A lone arginine stood out among the lysines of this site, sitting in a loop beside a helical surface. The target was an RNA-binding S4 domain-containing protein, possibly just one domain of it, and the binder was an antibody Fv. None of these binders was made or tested, and all structures and binding effects are computed predictions.

Target sequence: MPETKKIKINTEYIKLDQLLKFAGLTMTGGEAKTAVASGSVMVNGAPCLLRGKKIRAGDTVSYNGVVIEVISQ

Starting binder: VH: EVQLVESGGGLVQPGGSLRLSCAASGFNFNDYVIDWVRQAPGKGLEWVADVFSNPLFPIYNQRFKGRFTLSVDRSKNTLYLQMNSLRAEDTAVYYCARENDFHWAFDYWGQGTLVTVSS VL: DIQMTQSPSSLSASVGDRVTITCKASQDVDDYLAWYQQKPGKAPKLLIYSASNLQTGVPSRFSGSGSGTDFTLTISSLQPEDFATYYCQQYYPLPYTFGQGTKVEIK

Predicted structure:
Amino acid sequence: MPETKKIKINTEYIKLDQLLKFAGLTMTGGEAKTAVASGSVMVNGAPCLLRGKKIRAGDTVSYNGVVIEVISQ
Amino acid sequence: EVQLVESGGGLVQPGGSLRLSCAASGFNFNDYVIDWVRQAPGKGLEWVADVFSNPLFPIYNQRFKGRFTLSVDRSKNTLYLQMNSLRAEDTAVYYCARENDFHWAFDYWGQGTLVTVSS
Amino acid sequence: DIQMTQSPSSLSASVGDRVTITCKASQDVDDYLAWYQQKPGKAPKLLIYSASNLQTGVPSRFSGSGSGTDFTLTISSLQPEDFATYYCQQYYPLPYTFGQGTKVEIK
Repeated sequence: MPETKKIKINTEYIKLDQLLKFAGLTMTGGEAKTAVASGSVMVNGAPCLLRGKKIRAGDTVSYNGVVIEVISQ
Repeated sequence: EVQLVESGGGLVQPGGSLRLSCAASGFNFNDYVIDWVRQAPGKGLEWVADVFSNPLFPIYNQRFKGRFTLSVDRSKNTLYLQMNSLRAEDTAVYYCARENDFHWAFDYWGQGTLVTVSS
Repeated sequence: DIQMTQSPSSLSASVGDRVTITCKASQDVDDYLAWYQQKPGKAPKLLIYSASNLQTGVPSRFSGSGSGTDFTLTISSLQPEDFATYYCQQYYPLPYTFGQGTKVEIK
């Protein structure tokens, strides 16, 4: 079963690589870049290759068996 | 102090090979993406490739398809650029640079190593 | 590949002048735009990251603006040490690409 986390943001958006670090799925920007560039990160069910993709409340991000639901504060 | 030192440049004939080194100090290069950027004499800058070393994940500019290969020696904090099938247009100063972990621009650069490809 | 086009290719200015260099991307690069300064025989030096943020240790006379496709580097009062070539660089999609450079010469 995939692990699911809800992440609250109090801003309009969070950048994809920052979200991965904030959620504890990567430890460094280099790890986040690697995850994204390899096609391993899904945004709203599709691979995303842009580590600077703006992620907003209502978006879903998945990586490495974990699903992040981004919600507003 | 963050330092990057390139070496291994020199004169090589067309079709030849050369291995460049980028030795890092003052930071753990396993935590950073390191990029290669080149500059032909009197010309602008061109991104060549980069690598993250933990886990190893190289990314190449496709215009060098199959000719350039990155490798790392983690114990020496050193990145290698293997260049094969060299052409005159590969003549350039080759820099290594560090991506900043927060904003990803290239915050530290080595002084470069000159590669000259000519008969 | 995203093409980065700088204007002008070169300029001459006097010490104390306000200098403006523009950079246009062929596609949206959001704010993933850096400016570098390069003096003859030296490696590039980061001035501006994320379109408008000043790198640590860079004088406050340097500033950047823009987002999307149109970006500007401004030197508010040109100093003798600012004689150099300036490059913009996008780092949003791969491959990363640089502008062709703008050479700033002292008049």

Numbering runs sequentially along each chain. Binder residues are marked VH or VL, and unmarked residues belong to the target.

In the starting design, the first baseline, acidic residues met the target's positive charges. VH Glu99 formed salt bridges with Arg51 and Lys33, VH Asp50 with Lys33, VH Asp101 with Lys21, VL Asp31 with Lys15, and VL Asp30 with Lys54. VH Phe52 and VH Phe57 rested on the helix spanning Gly30 to Ser38, while VH Trp104, VL Tyr32 and VL Tyr92 surrounded Gly52.

Consider the first candidate, VH Phe57 to Leu, VH Glu99 to Thr, VL Asp31 to Ser and VL Tyr96 to Trp, which was predicted to bind far worse. Its pose was too uncertain to read. It gave up the acids facing Lys15, Lys33 and Arg51, a ring on the helix and a hydrogen-bonding hydroxyl, so no single loss could be blamed.

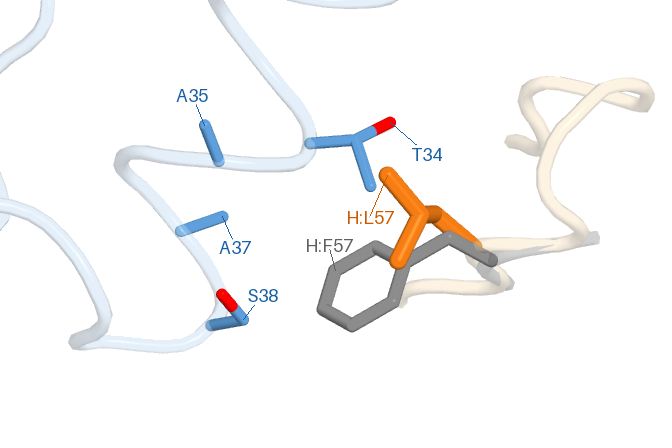
VH Phe57 to Leu, overlaid on the earlier pose near Thr34, Ala37 and Ser38, with the old side chain gray, the new one orange and the target blue. Here and below, any dashes link polar atoms that lie close in one sampled model; some don't hold up in repeat predictions, and the text doesn't count them.

For VH Pro55 to Ala, predicted binding moved downward. This CDR-H2 proline had no steady contact with the target, yet without it the pose became unreliable. Proline restricts the backbone, so it may have shaped the loop carrying VH Phe52 and VH Phe57.

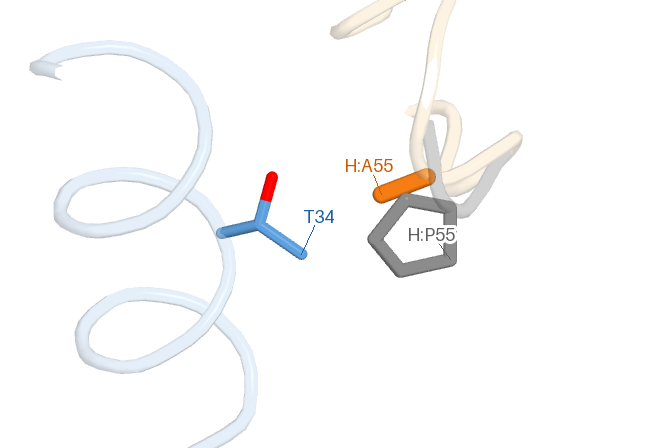
VH Pro55 to Ala, shown with Thr34.

The VL Tyr32 to Leu mutation boosted predicted affinity and entered the baseline. In CDR-L1, tyrosine had leaned on Lys15 and Gly52 and hydrogen-bonded to the Gly52 backbone, whereas leucine only grazed them. VH Trp104 gained contact with Lys15 but lost its hydrogen bond to Asp17. These contacts did not readily explain the gain.

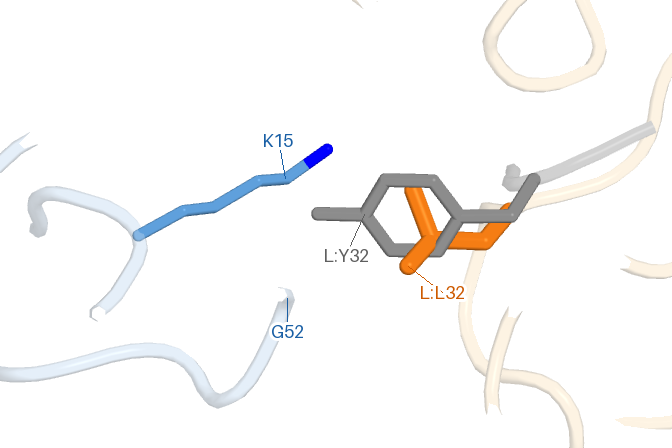
VL Tyr32 to Leu beside Lys15 and Gly52.

The candidate with VH Asp50 to Glu, VH Phe52 to Leu, VH Phe57 to Met and VL Asp31 to Thr performed far worse than the baseline in the predictions. No dependable pose emerged. Losing both flat CDR-H2 rings from the helix, along with the charge facing Lys15, was a plausible cause.

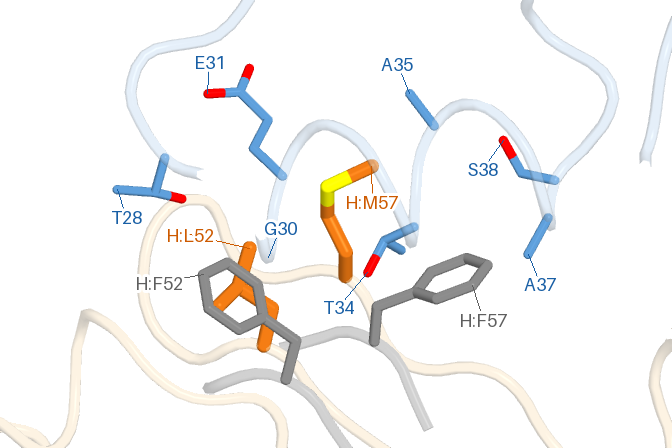
VH Phe52 to Leu and VH Phe57 to Met near Gly30, Glu31, Thr34, Ala37 and Ser38.

Once VH Asp50 to Asn, VH Phe52 to Thr, VH Phe102 to Glu and VL Tyr92 to Arg were introduced, the modelled interaction weakened sharply. The binder could not be placed with confidence. VL Tyr92 had lain against Leu50 and Gly52, and an arginine there may have been repelled by that basic loop, though other rings and a salt bridge disappeared too.

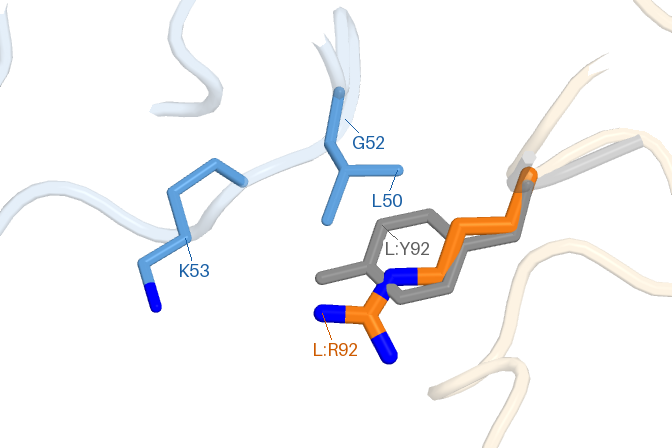
VL Tyr92 to Arg, overlaid on the earlier pose near Leu50, Gly52 and Lys53.

Consider next VH Asp50 to Asn, VH Asp101 to Ser, VH Phe102 to Tyr and VL Tyr92 to Lys, which together made predicted binding far worse. The pose was again uncertain. In CDR-H3, VH Asp101 had held Lys21 and the Gly29 backbone, and serine cannot form a salt bridge. Trading acids for added positive charge probably suited this basic site poorly.

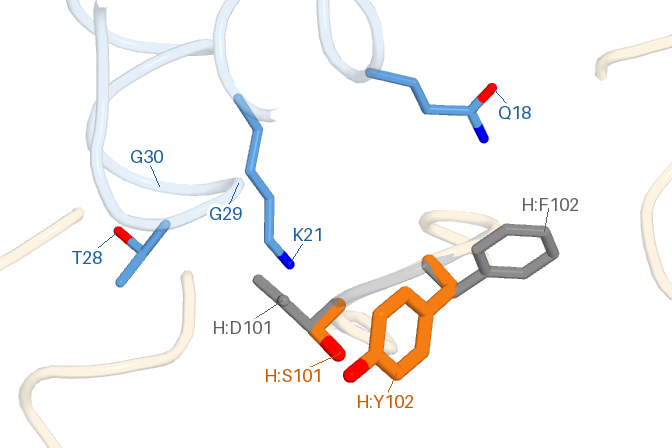
VH Asp101 to Ser and VH Phe102 to Tyr, overlaid on the earlier pose near Gln18, Lys21 and Gly29.

With VH Asp31 to Asn, VH Leu56 to Phe, VL Leu32 to Glu and VL Pro93 to Ala, predicted binding went steeply downward. The original residues had made modest contact at most, with Thr28, Lys15, Gly52 and Leu50, and the new pose was unresolved. The contacts left the drop unexplained, although losing a proline could have loosened CDR-L3.

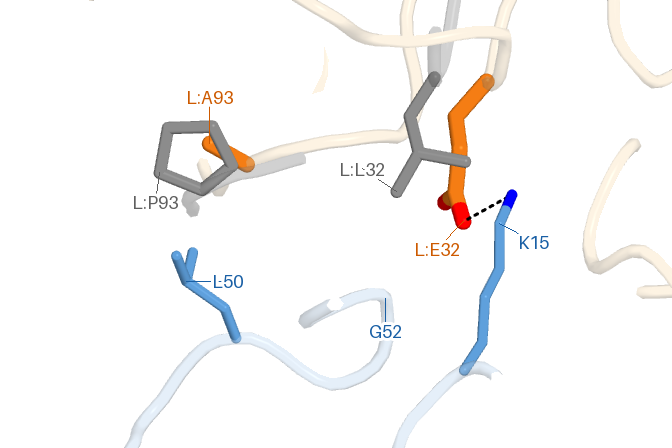
VL Leu32 to Glu and VL Pro93 to Ala near Lys15, Leu50 and Gly52.

Combining VH Asp31 to Asn, VH Trp104 to Gly, VL Leu32 to Glu and VL Leu94 to Tyr raised predicted affinity, and all four were carried forward. VL Glu32 formed salt bridges with Lys15 and Arg51, VL Tyr94 hydrogen-bonded to Lys33, and VH Asn31 stayed against Thr28. Glycine surrendered the tryptophan's broad contact, perhaps making room for Arg51, which left VH Glu99 and bonded to the VH His103 backbone. Two of these mutations also appeared in the preceding candidate, so their surroundings evidently mattered.

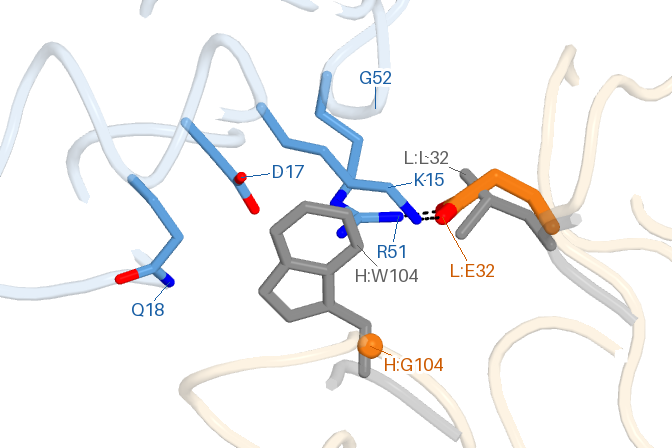
VH Trp104 to Gly and VL Leu32 to Glu among Lys15, Asp17, Gln18, Arg51 and Gly52.

Against the target, the form with VH Asp50 to Phe, VH Phe102 to Thr, VL Ser50 to Ala and VL Tyr92 to Asn was predicted to do worse than the baseline. VH Phe50 touched Lys33 without pairing with its charge, VH Thr102 lost hold of Gln18, and VL Ala50 no longer brushed Lys15. VL Asn92 left Leu50 and Gly52 and merely skimmed Arg51. Small polar side chains apparently could not cover what the rings had.

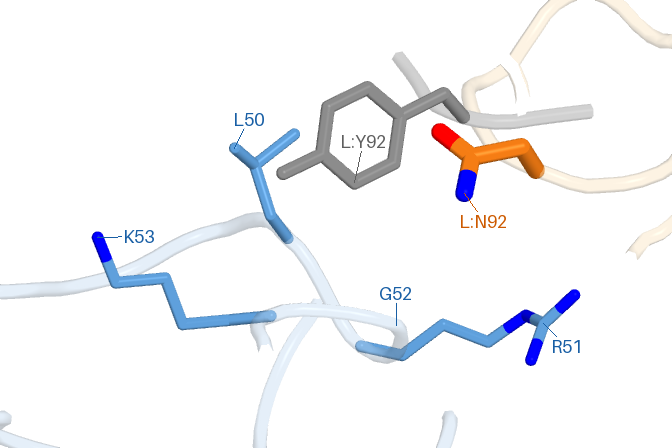
VL Tyr92 to Asn beside Leu50, Arg51, Gly52 and Lys53.

Once VL Tyr96 to Ile was introduced, the predicted interaction weakened. This CDR-L3 tyrosine had hydrogen-bonded to Lys33, while isoleucine made no lasting contact. The shorter, branched side chain probably could not reach the target.

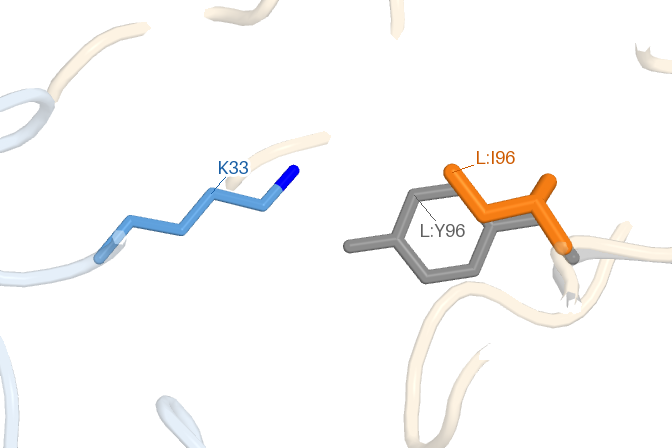
VL Tyr96 to Ile near Lys33.

Consider VH His103 to Ala with VL Ser50 to Leu, which greatly worsened predicted binding. VL Leu50 still only brushed Lys15, but VH Ala103 settled against Gly29 and Lys33 and lost the backbone bond to Arg51. Despite new contacts around the helix, VH Asp101 released Lys21 and Gly29, and VH Phe102 no longer lay against Gln18. A shift of CDR-H3 seemed the likely cost.

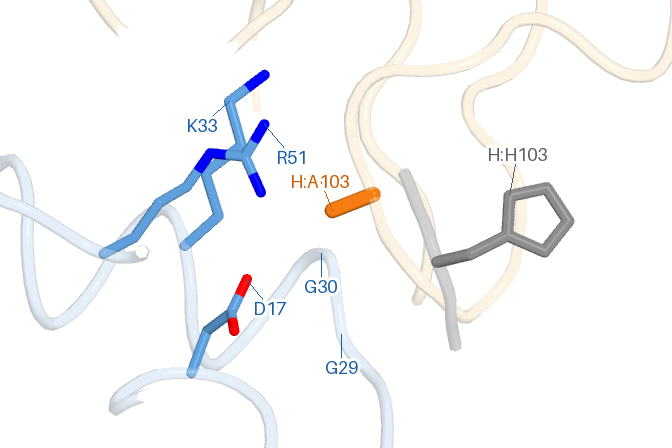
VH His103 to Ala near Gly29, Lys33 and Arg51, with the old binder overlaid on the new pose.

For VH Phe57 to Ser, predicted binding fell a long way. The ring had covered Thr34, Ala37 and Ser38, whereas serine reached only Thr34. This mutation came alone, making it good evidence that these small helix residues favored a broad hydrophobic cover.

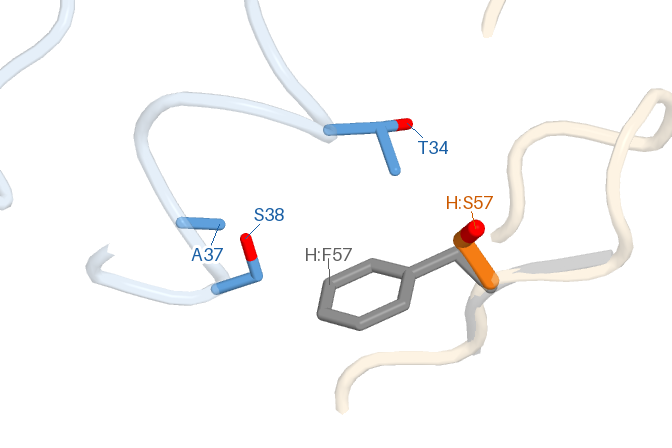
VH Phe57 to Ser against Thr34, Ala37 and Ser38.

Together, VH Phe102 to Trp and VL Asp30 to Gln improved predicted affinity and joined the baseline. The larger ring kept the contacts with Gln18 and extended onto Lys21, whose long carbon chain suits an aromatic face. VL Gln30 exchanged the Lys54 salt bridge for hydrogen bonds to the backbone of Gly52 and Lys54, and VL Asp31 gained one to Tyr13. Either mutation could have driven the gain.

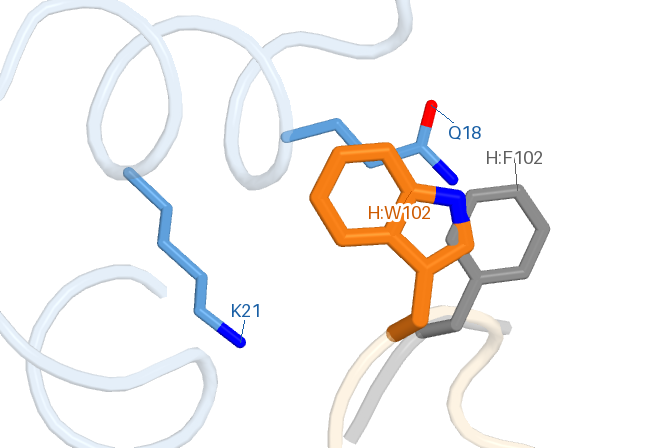
VH Phe102 to Trp beside Gln18 and Lys21.

The candidate with VH Asp50 to Asn, VH Leu56 to Pro, VH Phe106 to Leu and VL Tyr96 to Trp was predicted to outperform the baseline, and replaced it. VL Trp96 lay against Arg51, a pairing that can offer cation–π attraction, while none of the three new VH residues steadily touched the target. Lys33 lost its polar links to VH positions 50 and 99 and VL positions 94 and 96, and Arg51 parted from VL Glu32. In exchange, VH Val33 met Lys33, VH Phe52 reached Thr34, and VH Asn31 made a backbone bond with Gly30. Closer fit along the helix may have outweighed the lost charge pairs.

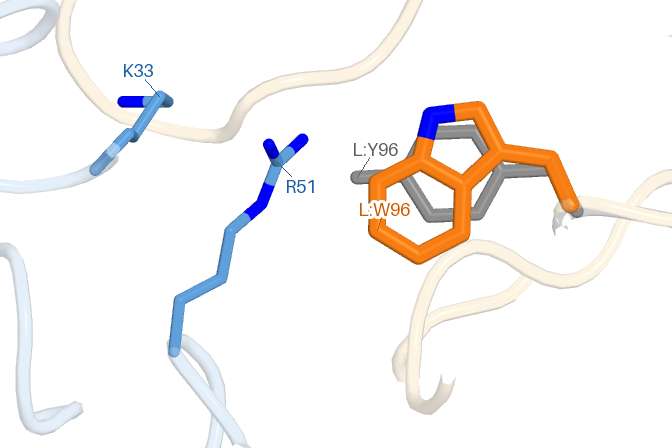
VL Tyr96 to Trp near Lys33 and Arg51.

Once VH Phe57 to Tyr, VH Asp101 to Glu, VL Tyr92 to Gln and VL Trp96 to Arg were introduced, the computed interaction weakened severely. No trustworthy pose remained. Arginine put a like charge where tryptophan had met Arg51, glutamine removed the ring against Leu50, and the longer acid may have fitted poorly between Lys21 and Gly29. Their effects could not be separated.

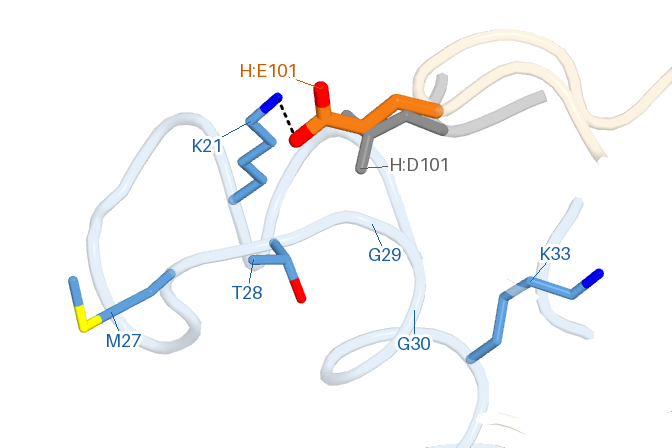
VH Asp101 to Glu near Lys21, Gly29 and Lys33.

The best design overall was therefore the baseline that gained VL Trp96. It had a confidently modelled interface and was predicted to bind far better than the start. It carried VH Asn31, Asn50, Pro56, Trp102, Gly104 and Leu106, with VL Gln30, Glu32, Tyr94 and Trp96.

Final binder: VH: EVQLVESGGGLVQPGGSLRLSCAASGFNFNNYVIDWVRQAPGKGLEWVANVFSNPPFPIYNQRFKGRFTLSVDRSKNTLYLQMNSLRAEDTAVYYCARENDWHGALDYWGQGTLVTVSS VL: DIQMTQSPSSLSASVGDRVTITCKASQDVQDELAWYQQKPGKAPKLLIYSASNLQTGVPSRFSGSGSGTDFTLTISSLQPEDFATYYCQQYYPYPWTFGQGTKVEIK

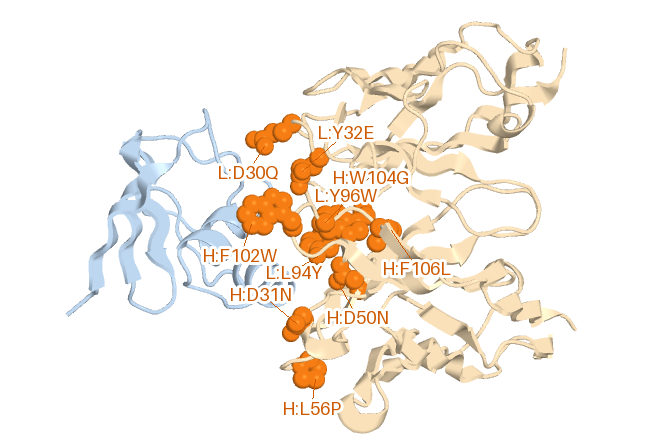
The whole final complex, with the target pale blue, the binder pale orange and side chains differing from the start as orange spheres.

For this target, the predictions favored aromatic cover supported by well-placed acids. The clearest cases were VH Phe57 over Thr34, Ala37 and Ser38, and a large ring at VL position 96 near Lys33 and Arg51. With less direct evidence, they favored VH Phe52 on the helix, VH Trp102 against Gln18 and Lys21, and VL Tyr92 against Leu50 and Gly52.

The favored acids were VH Asp101 at Lys21, VH Glu99 at Arg51 (a pairing restored in the final model), and VL Asp31 and VL Glu32 at Lys15. Salt bridges to Lys33 and Lys54 appeared dispensable, as did bulk at VH position 104. The predictions argued against shrinking the contact rings or removing VH Pro55 and, from combined mutations only, against replacing VH His103 or pointing positive charge at the Arg51 loop.